Researcher: The target is the RelE/StbE family addiction module toxin from Lancefieldella rimae.

Target sequence: MTYEIRFTKTARRQIHEITFYLKKLGPAAANRFLENLRNQIKLLESGVIDYGKSHIKELAAVDIHSCLAGKYVLLYRVLDGTIVILSVFHGSQDYAKLFRESPCGV

Starting binder: QEEEDEEEEAAADAEEDDAEELAELQEEVQRYIRRGRGKNPELVRRLERKLREAKEAFRKKNRSAFASAIFEVEQLEVNLDAQ

The two are predicted to dock like this:
Amino acid sequence: MTYEIRFTKTARRQIHEITFYLKKLGPAAANRFLENLRNQIKLLESGVIDYGKSHIKELAAVDIHSCLAGKYVLLYRVLDGTIVILSVFHGSQDYAKLFRESPCGV
Amino acid sequence: QEEEDEEEEAAADAEEDDAEELAELQEEVQRYIRRGRGKNPELVRRLERKLREAKEAFRKKNRSAFASAIFEVEQLEVNLDAQ
């Protein structure tokens, strides 16, 4: 089954901010992030890989799924035929707390 | 107290958010074109082409193609910054 992929305003802002930060470290880091992100989004769209709900209990309890794009975690929700990318965090962050505190779409 | 409305709003507003993203992207790309035209005209041409692809994807409501085009625009911008 293939999925339509949508991004929230929050997720798009986070991707832009991460890219901007990584450009200061060098073009290789920013390009690697963007390529990893593109590849992971294509995998989600294809439906070939089922990553399942987050390993973090509080996120799983509200049906949040997670997967990795390199060192970054994508938090997403699966709707009927659509995957909505809710947030993007560095894997070292306390992203369950940051997600809970982040208003989606604001 | 957190409300479920935040996540529902995010899902429901995706198309309007795409329009805002495209507008912001277009302004950013114009800045890159001005700075890069004299230094790397080939990357600038690729950037212009990819922006057109993003606009076309948006018009066709092809959100996956839209997202892919945006990522490629950002990669070209990274490469222009490295010049």

Every structure and effect on binding described here comes from computation, not experiment.

What does mutating binder glutamate 7 to glutamine, in helix 1, do?

Modeller: Predicted binding is about the same. The glutamate has no stable partner, and although glutamine rests against target Leu79, that contact brings no clear benefit. The starting design remains the reference.

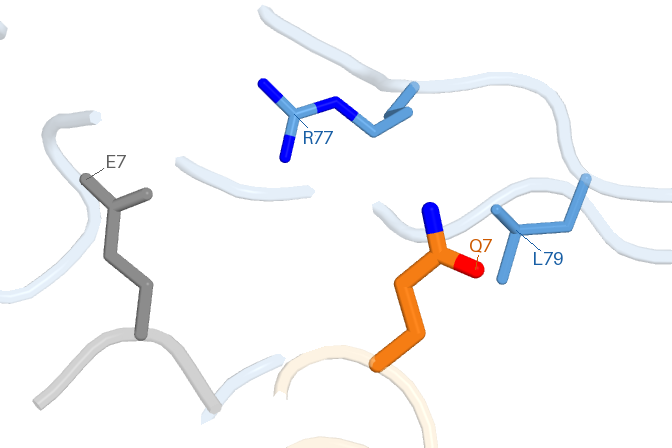
Glutamate 7 to glutamine near target Arg77 and Leu79, with the old side chain gray, the new one orange and target residues blue. In every panel, a dashed line is a polar contact in that particular model; a bond that most other predictions lack is treated as absent in the text.

Researcher: What about glutamine 75 to tyrosine with aspartate 81 to asparagine, in helix 3?

Modeller: That is a poorer predicted binder, so both are dropped. Gln75 lies against target Leu34 and hydrogen-bonds to target Arg38, while Asp81 forms a salt bridge with target Lys23. Neutral asparagine cannot keep that bridge, but the mutant's placement is too uncertain to describe its contacts.

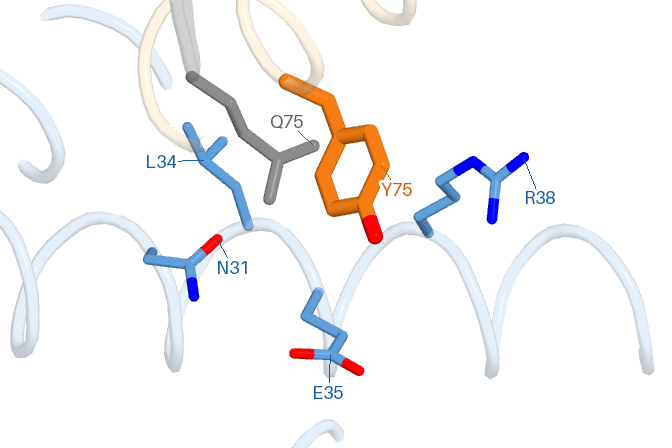
Glutamine 75 to tyrosine beside target Leu34, Glu35 and Arg38.

Researcher: And alanine 14 to leucine, in helix 1?

Modeller: It gives a better predicted binder and becomes the reference. Alanine touches only target Arg6, whereas leucine also reaches target Thr8 and Val84, probably burying more surface. Binder Glu15 and Asp18 gain salt bridges to target Arg6, and binder Glu21 a hydrogen bond to target His16, though binder Asp17 loses its bridge to target Lys9.

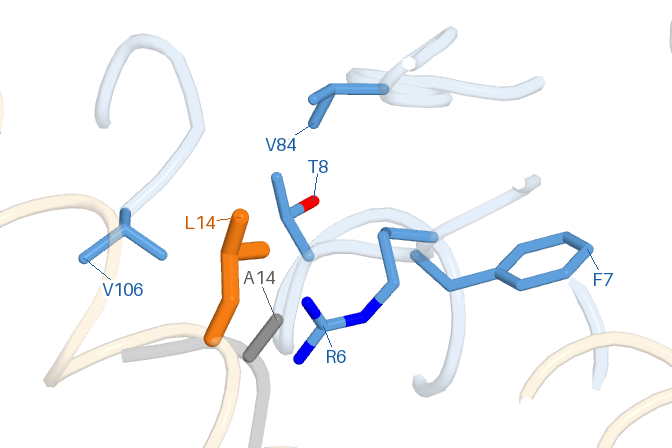
Alanine 14 to leucine with target Arg6, Thr8 and Val84.

Researcher: How does alanine 10 to valine fare, a turn earlier?

Modeller: The result is a better predicted binder, and valine is kept. Alanine has no lasting contact and valine only grazes target Leu79, so the contacts hardly explain the gain.

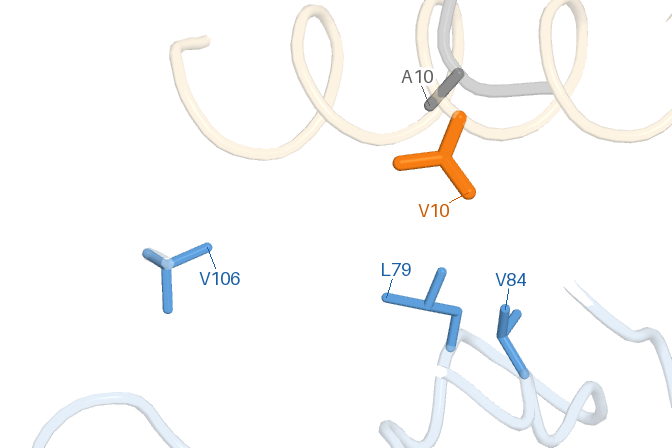
Alanine 10 to valine near target Leu79, Val84 and Val106.

Researcher: What comes of valine 78 to isoleucine, in helix 3?

Modeller: A poorer predicted binder, so valine stays. Both sit against target Lys23, Pro27, Ala30 and Asn31. Packing changes further along the helix, where binder Phe71 gains target Ile15 but loses target Ile41. The extra bulk may nudge the helix, though the cause is unclear.

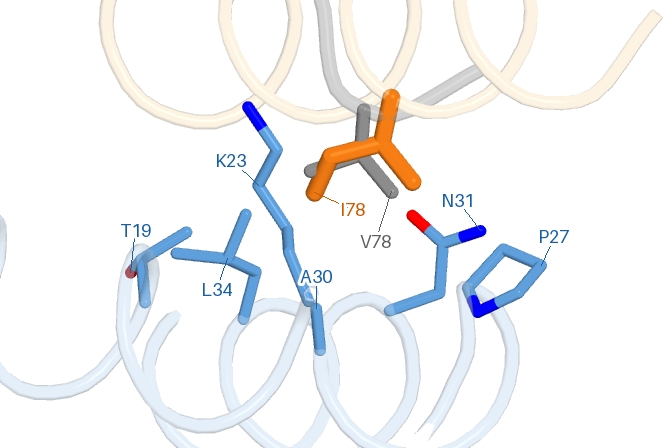
Valine 78 to isoleucine among target Lys23, Pro27, Ala30 and Asn31.

Researcher: The next step pairs serine 64 to threonine with glutamate 74 to methionine, both in helix 3.

Modeller: Together they make a better predicted binder, the new reference. Threonine keeps serine's hydrogen bond to target Glu45, adds one to the backbone of target Ile5, and nestles against both. Methionine trades glutamate's hydrogen bond to target His16 for packing against target His16 and Thr19, still touching target Leu34. The added nonpolar contact at either site could be responsible.

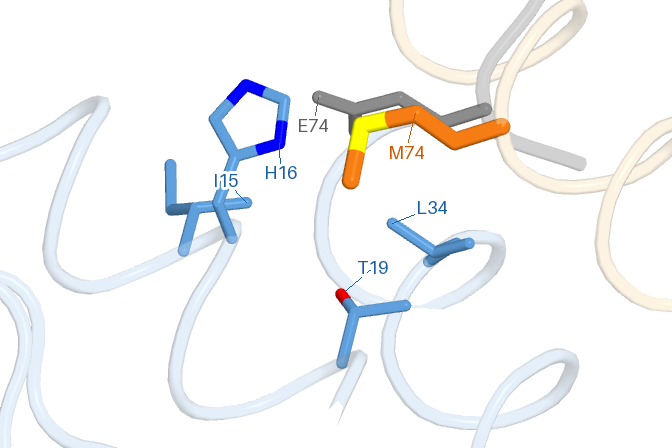
Glutamate 74 to methionine with target His16, Thr19 and Leu34.

Researcher: And glutamate 6 to proline, early in helix 1?

Modeller: Predicted binding hardly moves, and the reference stands. Neither residue engages the target steadily.

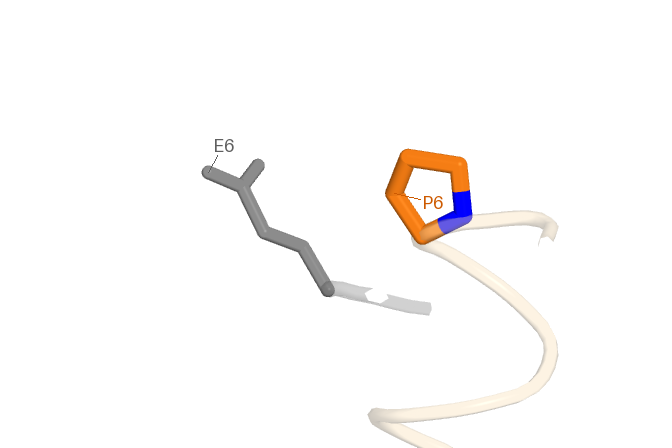
Glutamate 6 to proline, with no target residue close enough to draw.

Researcher: What about phenylalanine 71 to leucine with asparagine 79 to aspartate, in helix 3?

Modeller: This is a comparable predicted binder, and neither mutation is kept. Phenylalanine spans target Phe7, Ile15, Leu37, Arg38 and Ile41, of which leucine retains only Leu37 and Arg38. Binder Met74 now reaches target Ile15, perhaps compensating. Aspartate preserves asparagine's hydrogen bond to target Asn31.

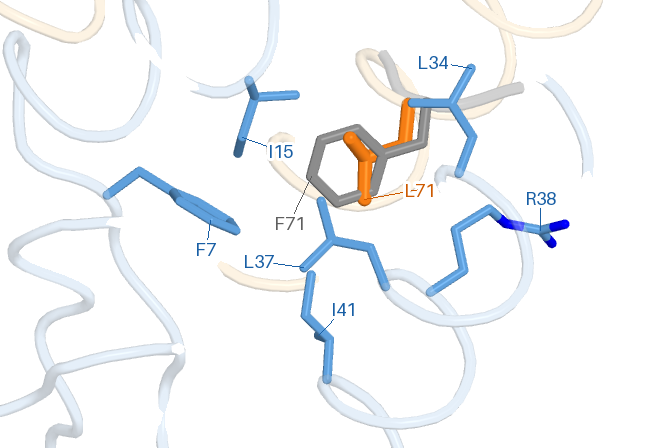
Phenylalanine 71 to leucine among target Phe7, Ile15, Leu37 and Arg38.

Researcher: Suppose we combine aspartate 18 to tyrosine, in helix 1, with phenylalanine 71 to tryptophan.

Modeller: The design becomes a far poorer predicted binder and is discarded. Asp18 forms salt bridges with target Arg6 and Arg12, which tyrosine merely brushes. Tryptophan keeps phenylalanine's partners and adds target Leu34, while binder Val78 loses target Asn31. Lost charge pairing is a plausible cause, but the larger ring may contribute.

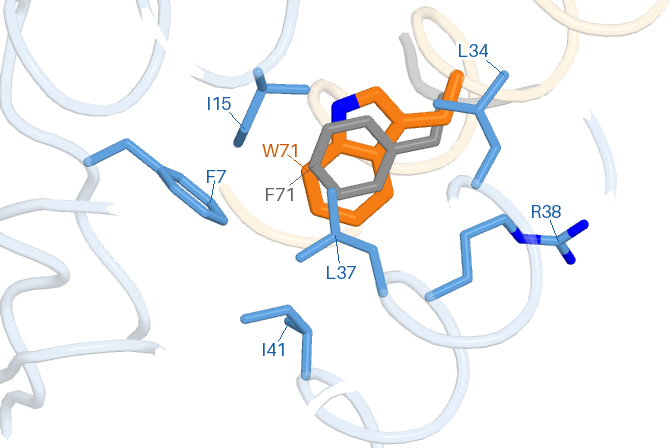
Phenylalanine 71 to tryptophan among target Phe7, Ile15, Leu34 and Leu37.

Researcher: What does lysine 55 to glutamate do, in helix 2?

Modeller: It leaves predicted binding essentially unchanged and is not adopted. With either charge, this position has no regular partner on the target.

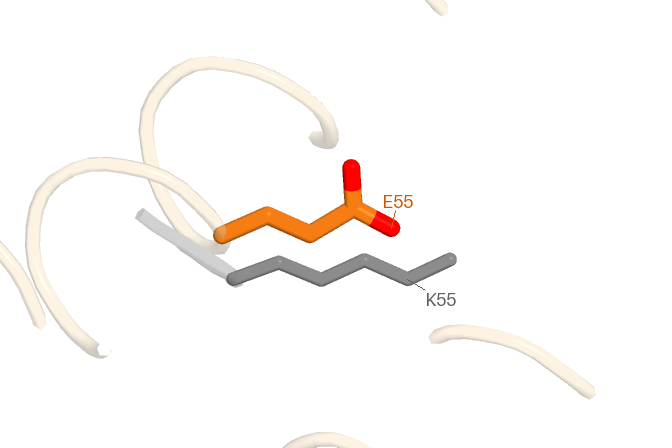
Lysine 55 to glutamate, with no target residue within drawing range.

Researcher: And aspartate 18 to tyrosine alongside threonine 64 to serine?

Modeller: That pair yields a far poorer predicted binder, so the reference holds. Tyrosine hydrogen-bonds to the backbone of target Ile5 and Phe7, but gives up aspartate's salt bridges. Serine keeps the bond to target Glu45 while losing target Ile5, and binder Glu72 loses its bridge to target Arg38. The new bonds apparently cannot offset these losses.

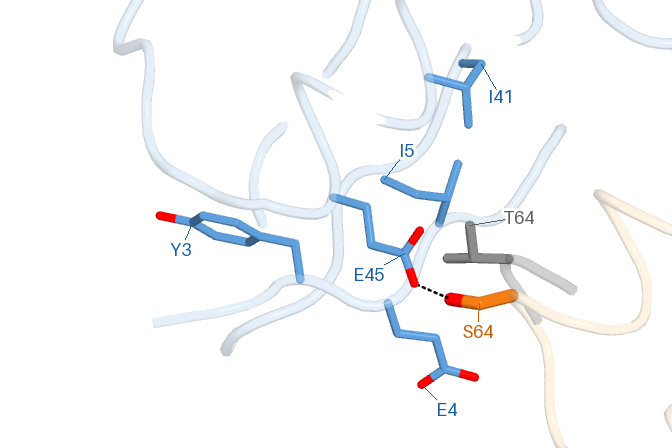
Threonine 64 to serine beside target Ile5 and Glu45.

Researcher: How about aspartate 18 to tryptophan with alanine 82 to isoleucine, at the end of helix 3?

Modeller: It is a much poorer predicted binder, and both are dropped. Tryptophan removes the charge facing target Arg6 and Arg12, and isoleucine adds bulk where alanine meets target Pro27. No reliable bound arrangement emerges, so the new contacts are unknown.

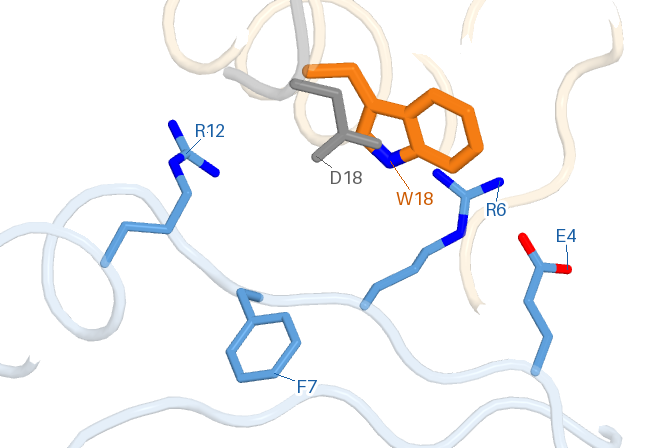
Aspartate 18 to tryptophan near target Arg6, Phe7 and Arg12.

Researcher: Next is arginine 37 to glycine, in helix 1, with alanine 67 to methionine, in helix 3.

Modeller: A far poorer predicted binder results, and neither is retained. Binder position 37 has no consistent target contact either way, but glycine may weaken its helix. Methionine keeps alanine's contact with target Phe7 and extends to target Arg12, possibly crowding the site. This step cannot separate the two effects.

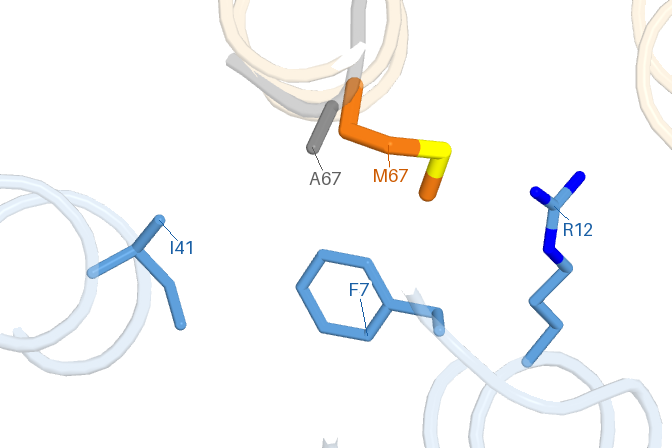
Alanine 67 to methionine with target Phe7, Arg12 and Ile41.

Researcher: What about aspartate 17 to glutamine, in helix 1, with lysine 61 to isoleucine, in a loop?

Modeller: They make a poorer predicted binder and are set aside. Glutamine keeps aspartate's hydrogen bond to the backbone of target Lys9 and leans on target Arg12, while isoleucine loses lysine's faint contact with target Glu4. Binder Asp18 also loses its arginine salt bridges, which may explain the decline.

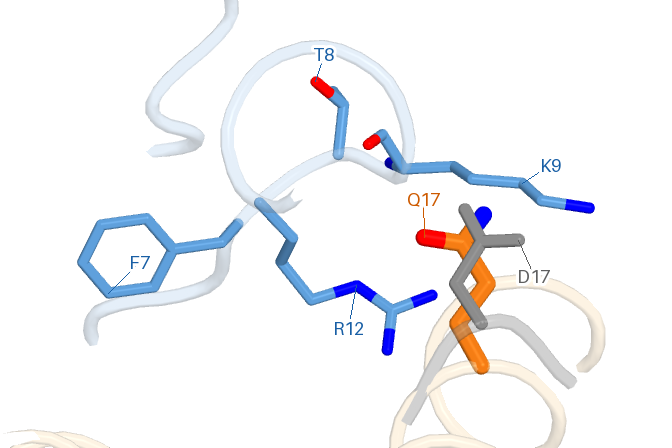
Aspartate 17 to glutamine beside target Lys9 and Arg12.

Researcher: And arginine 63 to alanine with serine 68 to glutamine, in helix 3?

Modeller: This is a better predicted binder and becomes the reference. Alanine still touches target Glu4 and Arg6, giving up a salt bridge to the former but removing a positive charge beside the latter. Serine only skims target Arg38 and Ile41, whereas glutamine lies against both and hydrogen-bonds to that arginine's backbone. Less repulsion, longer reach or both could account for the gain.

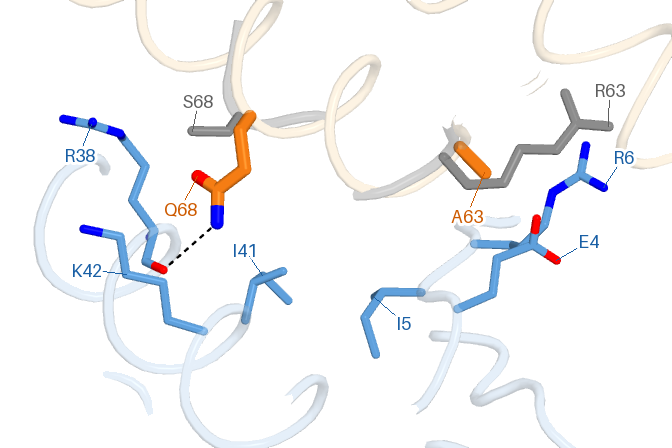
Arginine 63 to alanine and serine 68 to glutamine with target Glu4, Arg6, Arg38 and Ile41.

Researcher: What follows from glutamate 15 to glutamine, in helix 1, with asparagine 79 to serine?

Modeller: The mutant is a poorer predicted binder, so the reference stays. Glutamate's light contact with target Arg6 and asparagine's hydrogen bond to target Asn31 both vanish. The binder shifts, gaining polar contacts with target Arg12, His16 and Lys23, but its Leu14 loses target Arg6 and Thr8, probably a costly exchange.

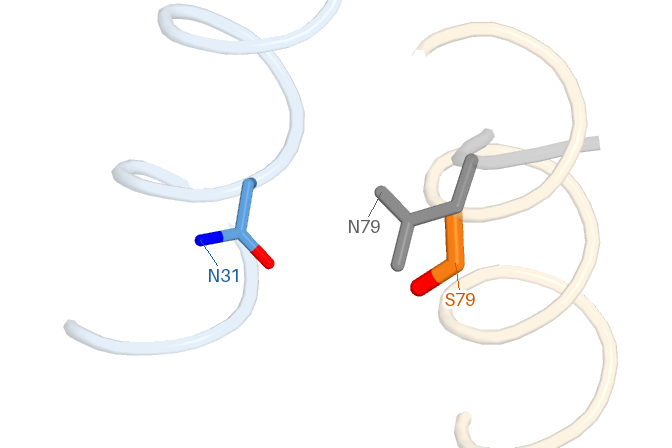
Asparagine 79 to serine beside target Asn31.

Researcher: Which design is best overall?

Modeller: The current reference, a far better predicted binder than the start, with a confidently modelled interface. It carries alanine 10 to valine, alanine 14 to leucine, arginine 63 to alanine, serine 64 to threonine, serine 68 to glutamine and glutamate 74 to methionine.

Final binder: QEEEDEEEEVAADLEEDDAEELAELQEEVQRYIRRGRGKNPELVRRLERKLREAKEAFRKKNATAFAQAIFEVMQLEVNLDAQ

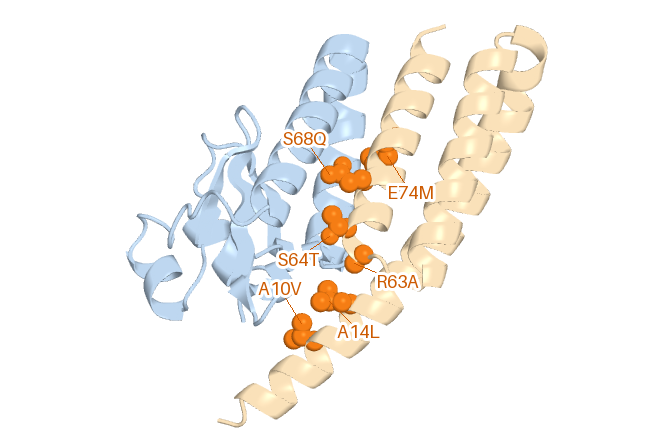
The final complex, with the target pale blue, the binder pale orange and side chains that differ from the start as orange spheres.

Researcher: What does this target want from a binder?

Modeller: On binder helix 1, the predictions favor leucine at 14, valine at 10 and acidic residues facing the target's basic patch. Asp18, paired with target Arg6 and Arg12, looks especially important: every design replacing it is a far poorer predicted binder, though each carries another mutation.

On helix 3, they favor nonpolar Phe71, Met74 and Val78 against the target's helices, with Thr64 and Gln68 bonding to its backbone and a small, neutral Ala63 beside target Arg6. The gains at binder positions 64 and 74, and at 63 and 68, are known only as pairs.

They argue against isoleucine at binder position 78 and, less certainly, against aromatics at 18 or 75, bulk at 67 and glycine within helix 1. Mutations away from the interface, at 6 and 55, offer no predicted benefit.